# Design review: a minibinder against an Arabidopsis cystatin

The target was the cystatin domain of cysteine proteinase inhibitor 3 from Arabidopsis thaliana.

Target sequence: GGVHDLRGNQNSGEIESLARFAIQEHNKQQNKILEFKKIVKAREQVVAGTMYHLTLEAKEGDQTKNFEAKVWVKPWMNFKQLQEFKESS

Starting binder sequence: DNFDFGLDVDDEEDIEIALEIYDEMIDYARENMASGSMSPKQRRIHRKYYRKIIKFLREAAARQ

Modelled complex:
Amino acid sequence: GGVHDLRGNQNSGEIESLARFAIQEHNKQQNKILEFKKIVKAREQVVAGTMYHLTLEAKEGDQTKNFEAKVWVKPWMNFKQLQEFKESS
Amino acid sequence: DNFDFGLDVDDEEDIEIALEIYDEMIDYARENMASGSMSPKQRRIHRKYYRKIIKFLREAAARQ
């Protein structure tokens, strides 16, 4: 389905955990040292599971930059995977 | 509702998504219940989502 705003009873700690997971996975995959700063925007999309579309602020060296991440989650099978991570213009 | 899939019973794409979730849930249960790799908490979570996906699929079928 389409991308939607988060539904009302979202646990902010859970969304932050996904953001940190995305940065950790990106750092491992690309040999980077990004430091999570904050979530700028989070939306969700119904797929086979939930695709979270996160706009993140993270520090790279001395610069704070924005990134877009997609994290695919299936709670019923304890599954979480980084699908996309890129710098925003 | 924290446990709603956000699927529409009248949307053909959403029905196909539900069928894929159902298949994955059956495979996951088959692989992990026999091996004992699901904790009691994970089994309860899996069962809750399973009941919801079955309810959705039954409702969608009734609308044909």
């Amino acid at each position: 389905g389409g991308v939607h705003d988060l539904r009302g009873n979202q646990n902010s700690g859970e969304i932050e955990s996904l953001a940190r997971f995305a940065i950790q996975e990106h750092n491992k995959q690309q040999n980077k040292i990004l430091e999570f700063k904050k979530i700028v925007k989070a939306r969700e999309q119904v797929v086979a599971g939930t695709m979270y579309h996160l706009t993140l602020e993270a520090k790279e060296g001395d610069q704070t930059k924005n990134f877009e991440a997609k994290v695919w989650v299936k709670p019923w099978m304890n599954f979480k995977q980084l699908q996309e991570f890129k710098e925003s213009s | 509702d924290n446990f709603d899939f956000g699927l529409d019973v009248d949307d053909e794409e959403d029905i196909e998504i539900a069928l894929e979730i159902y298949d994955e849930m059956i495979d996951y249960a088959r692989e992990n219940m026999a091996s004992g790799s699901m904790s009691p908490k994970q089994r309860r979570i899996h069962r809750k989502y399973y009941r919801k996906i079955i309810k959705f699929l039954r409702e969608a079928a009734a609308r044909q």

All structures and binding outcomes were computed, and none was tested by experiment.

## Step 1: G6Y, D14H, I45R and Y50F

Binder G6, in the N-terminal loop, grazed target R7 and V46, and I45, in helix 2, grazed target P75 and W76. D14 in helix 1 and Y50 in helix 2 made no lasting contact. The four substitutions probably left the binder holding the target more tightly, as modeled, and this became the parent sequence.

Y6 lay against target R7 and H14 against target V46, while R45 hydrogen-bonded to target N78 and the P75 backbone. F50 stayed unengaged. Binder F3 settled onto target E14 and L18, though binder L7 loosened from V46. The broader interface may explain the gain, but no single substitution could be credited.

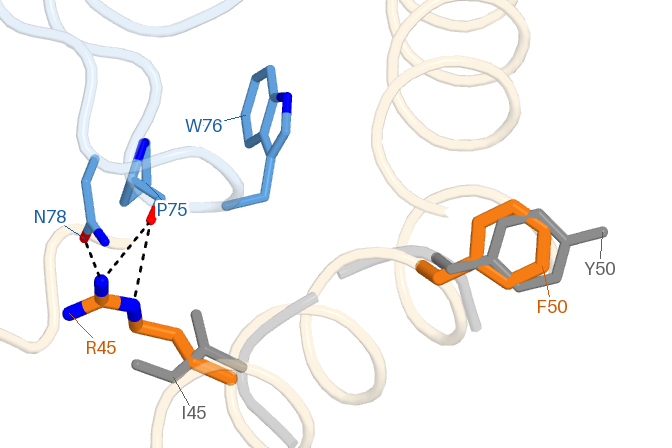
I45R and Y50F, with old side chains in gray, new ones in orange, and target P75, W76 and N78 in blue. Here and below, any dashes link polar atoms that lie close in one sampled model; the discussion ignores those that don't recur across predictions.

## Step 2: R45I

Binder R45, hydrogen-bonded to target N78 and the P75 backbone, was returned to isoleucine. In this binder, R45I did not appreciably alter predicted binding, and the parent sequence stood.

I45 rested against target P75 without either bond, while binder Q42 gained a hydrogen bond to the P75 backbone. That replacement may have covered the loss.

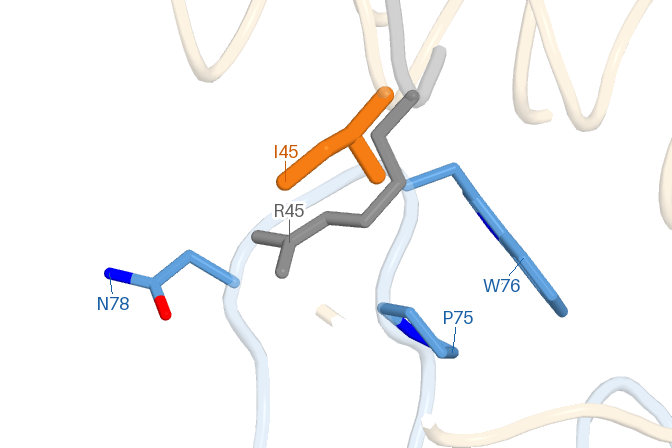
R45I beside target P75, W76 and N78.

## Step 3: E24D

Binder E24, in helix 1, lay against target K74 and formed a salt bridge with it. The binder carrying E24D outperformed the parent sequence in predicted binding and replaced it.

D24 kept the salt bridge and added both packing and a hydrogen bond with target W76. Aspartate is one methylene shorter than glutamate, which likely placed its carboxylate where it could serve the lysine and the tryptophan together.

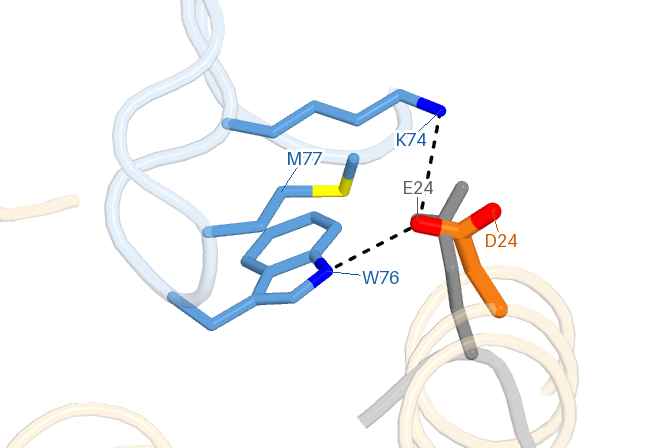
E24D with target K74, W76 and M77.

## Step 4: F3Y, L7M, E13L and I21Q

In the binder's loop, F3 sat among target Q10, E14, L18, Y52 and V73, and L7 brushed target V46. In helix 1, E13 hydrogen-bonded to the backbone of target G1, and I21 contacted target A48 and W76. Together, the substitutions probably left binding far weaker, by prediction, and were dropped.

The binder could not be placed reliably, so its new contacts were unknown. Putting polar glutamine into the nonpolar contact held by I21 was one plausible cause, but it was not isolated.

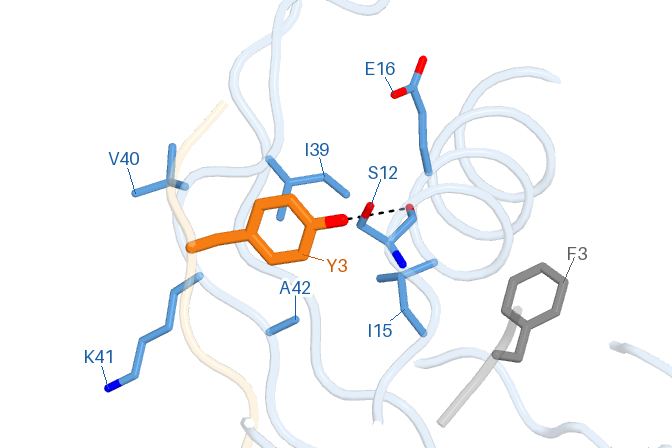
F3Y, with the old binder overlaid on the new pose, near target S12, I15, E16 and I39 to A42.

## Step 5: H46F

Binder H46, in helix 2, made only glancing contact with target W76. In this binder, H46F reduced predicted binding and was not kept.

F46 engaged the tryptophan no better. Binder D24 lost its hydrogen bond to target W76 and its packing there and on K74, while binder D1 approached the like-charged target E14. The cost may have come from these indirect shifts, with no new packing at position 46 to offset them.

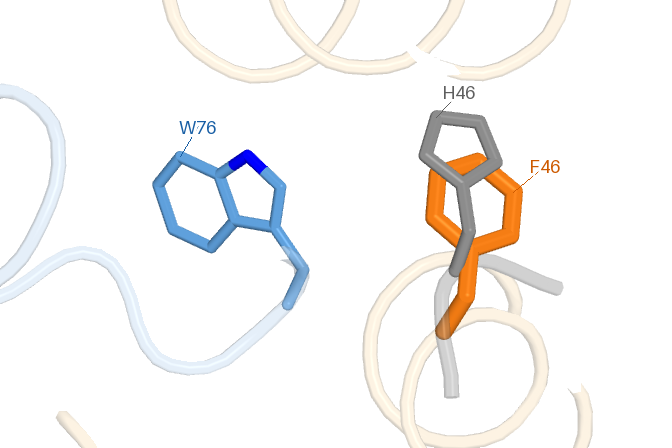
H46F beside target W76.

## Step 6: Y6D, H14D, R45N and H46F

Binder Y6 contacted target R7, H14 contacted target V46, R45 lay across target P75, W76 and N78, and H46 skimmed W76. The binder carrying all four substitutions fell far short of the parent sequence in predicted binding and was discarded.

No dependable bound arrangement emerged. Several supports had been changed at once, and two more negative charges joined an already acidic stretch of the binder. Either could have contributed.

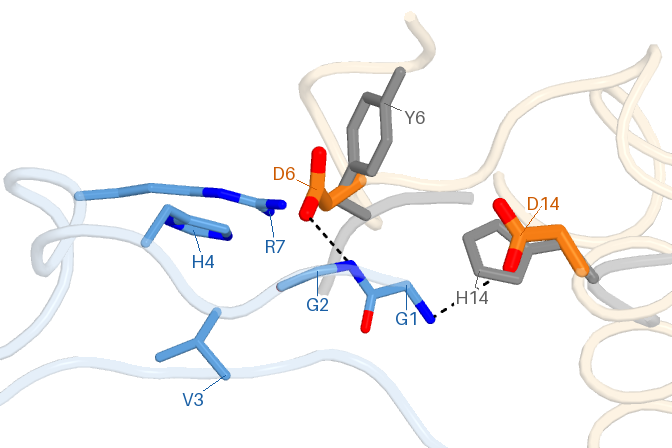
Y6D and H14D, with the old binder overlaid on the new pose, near target G1 to H4 and R7.

## Step 7: F3Y, H14D, D24E and R45I

Binder F3 occupied the patch around target L18, Y52 and V73, and H14 met target V46. D24 linked target K74 and W76, and R45 bonded to the target's P75 backbone. The predictions indicated that these substitutions probably left the binder far less tightly bound, so the parent sequence remained.

Y3 stayed on much the same patch. D14 lost target V46, E24 kept the salt bridge but lost target W76, and I45 lacked the backbone bond. Undoing step 3 likely accounted for part of the decline, with the other shares unresolved.

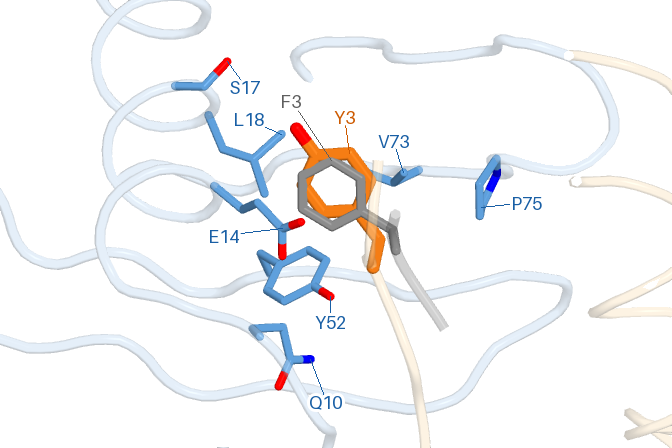
F3Y among target Q10, E14, S17, L18, Y52, V73 and P75.

## Step 8: M25Y

Binder M25, in helix 1, pressed against target W76. In this binder, M25Y sharply reduced predicted binding and was rejected.

Y25 hardly reached the tryptophan. Binder D24 also lost its packing against target K74 and W76, and binder R45 its packing against target P75. Flexible methionine apparently fitted beside the indole ring in a way that a rigid, bulkier tyrosine could not.

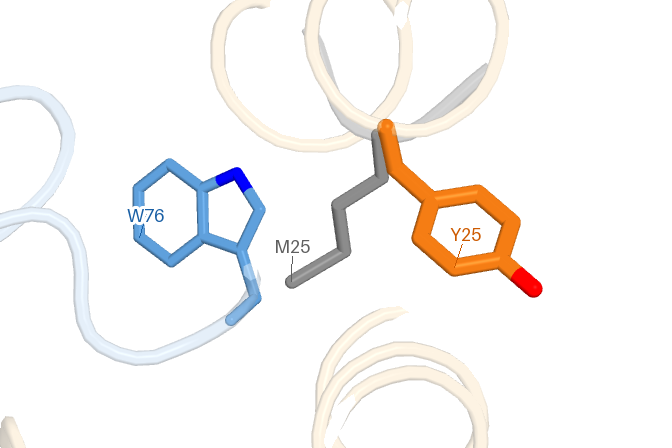
M25Y beside target W76.

## Step 9: Y28F

Binder Y28, in helix 1, rested on target M77. The binder carrying Y28F underperformed the parent sequence in predicted binding and was set aside.

F28 still contacted M77, and the missing hydroxyl had no identified bonding partner on the target. Farther away, binder F3 lost target L18 and V73, and binder F5 lost target P75. Those loop changes may have mattered, but the local contacts did not explain the result.

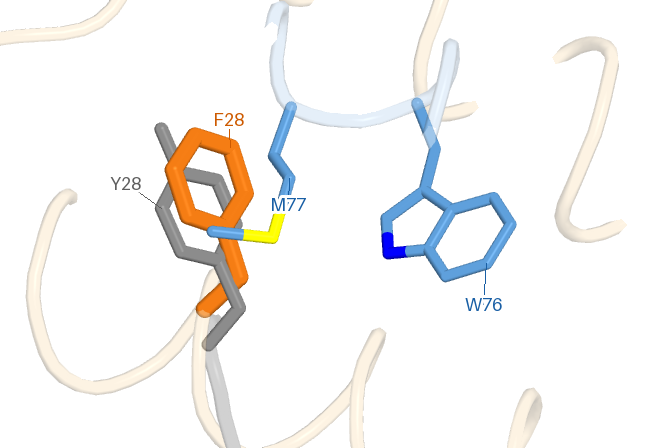
Y28F with target W76 and M77.

## Step 10: R45N

Binder R45 hydrogen-bonded to the backbone of target P75 and lay against P75, W76 and N78. R45N probably left the binder about as tightly bound, as computed, and the parent sequence kept arginine.

N45 preserved the backbone bond but gave up the packing, and binder D24 lost some packing too. This suggested that donating a hydrogen bond mattered more here than length or positive charge.

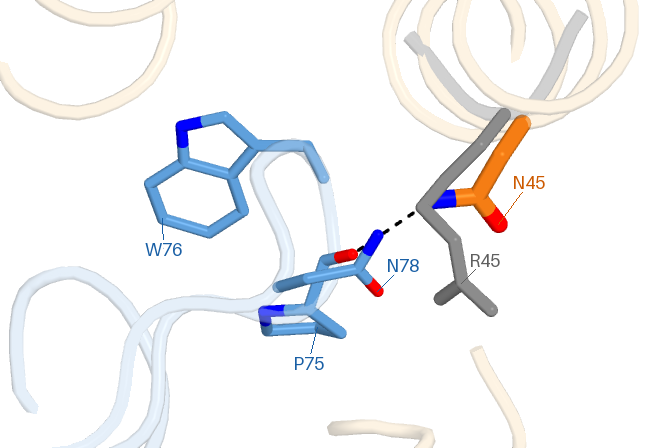
R45N beside target P75, W76 and N78.

## Step 11: R45I

Isoleucine again replaced binder R45, the partner of the target's P75 backbone, this time with D24 present. In this binder, R45I reduced predicted binding and was not carried forward.

I45 touched target P75, but its side chain could not donate a hydrogen bond. Binder F5, H14 and D24 lost packing against target P75, V46 and K74, respectively. Unlike in step 2, binder Q42 gained no replacement bond, which may explain why the same substitution fared differently.

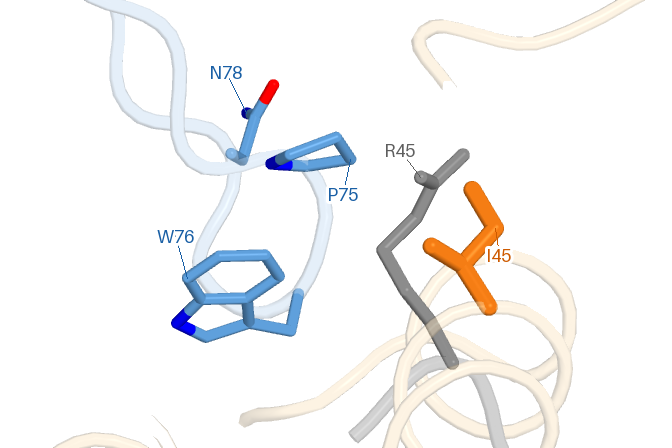
R45I with target P75, W76 and N78.

## Step 12: F3Y, F5L, Y6G and H46F

In the binder's loop, F3 covered the patch around target L18, F5 contacted target P75 and W76, and Y6 contacted target R7. Binder H46 lightly touched W76. The binder carrying these substitutions roughly matched the parent sequence in predicted binding and did not displace it.

Y3 had no persistent contact, L5 kept only target P75, and G6 merely grazed the target. Binder D24 again lost its hydrogen bond to W76. However, binder D4 gained a salt bridge and a backbone hydrogen bond with target R7, and F46 now lay against W76, as it had not in step 5. These gains may have balanced the losses.

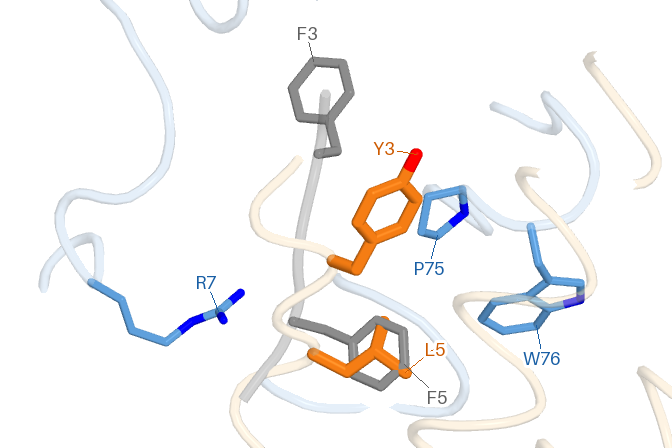
F3Y and F5L, with the old binder overlaid on the new pose, near target R7, P75 and W76.

## Step 13: A61K

Binder A61, near the end of helix 2, had no regular contact with the target. A61K probably left the binder more tightly bound, according to the prediction, and entered the parent sequence.

K61 was equally unengaged, and binder R45 lost its packing against target P75, so the contacts did not explain the gain. An effect on the helix or on the binder's overall charge was possible but unproven.

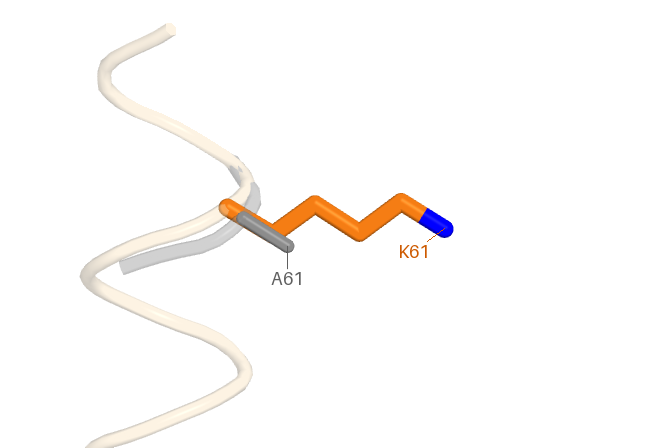
A61K, with no target residue near enough to be drawn.

## Step 14: L7I, E13I, I17W and R45W

Binder L7 brushed target V46, E13 bonded to the backbone of target G1, and I17 sat on target V46 and V47. R45 bonded to target N78 and the P75 backbone. In this binder, the four substitutions greatly reduced predicted binding and were dropped.

The modeled placement was too uncertain to assign contacts. The large tryptophans may have crowded the interface, or lost polar contacts may have mattered, but the effects could not be separated.

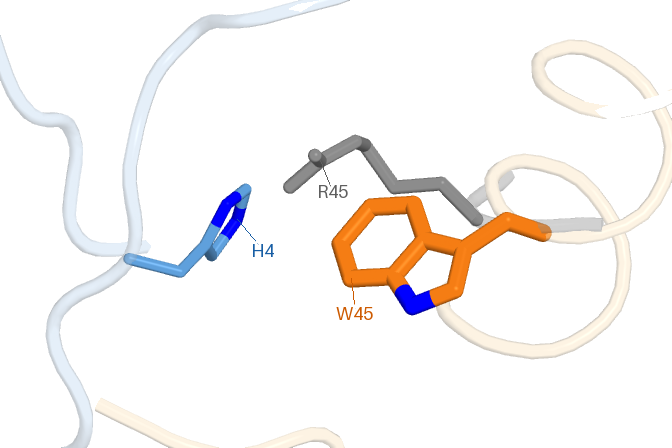
R45W, with the old binder overlaid on the new pose, near target H4.

## The resulting design

The best design came from step 13. It carried G6Y, D14H, E24D, I45R, Y50F and A61K, had a confidently modeled interface, and was predicted to bind far better than the start.

Final sequence: DNFDFYLDVDDEEHIEIALEIYDDMIDYARENMASGSMSPKQRRRHRKYFRKIIKFLREAKARQ

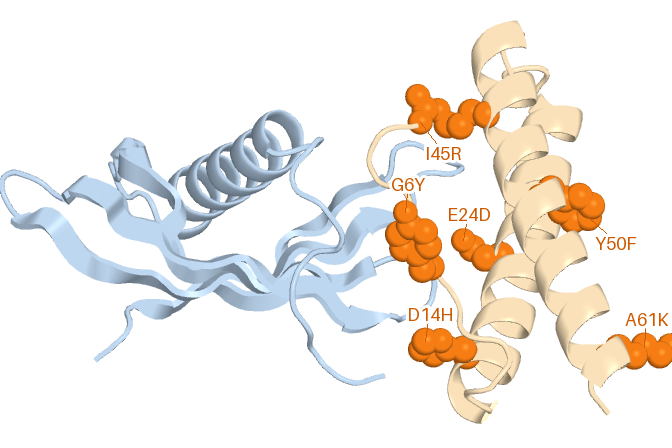
The final complex, with the target in pale blue, the binder in pale orange, and side chains that differ from the start as orange spheres.

## What the predictions favored

The interface centered on target W76, surrounded by binder F5, I21, D24, M25, R45 and Y49. Single substitutions gave the clearest guidance. The predictions favored short, acidic aspartate at binder position 24 to join target K74 and W76, flexible methionine over tyrosine at 25, and tyrosine over phenylalanine at 28, beside target M77. With D24 present, position 45 favored a hydrogen-bond donor for the target's P75 backbone, either arginine or asparagine. Lysine at 61 was favored for unclear reasons.

Other preferences rested on modeled contacts and grouped substitutions. Binder H14 and the nonpolar I17 and I21 covered target V46 to A48, and binder E13 held the target's N-terminus. Aromatic F3 covered target L18, Y52 and V73, and Y6 met target R7, although a different loop arrangement did about as well in step 12.

The predictions argued against a bulky ring at binder position 25, H46F on its own, and isoleucine at 45 alongside D24. They also generally disfavored replacing several established contacts at once, particularly when helix 1 was involved.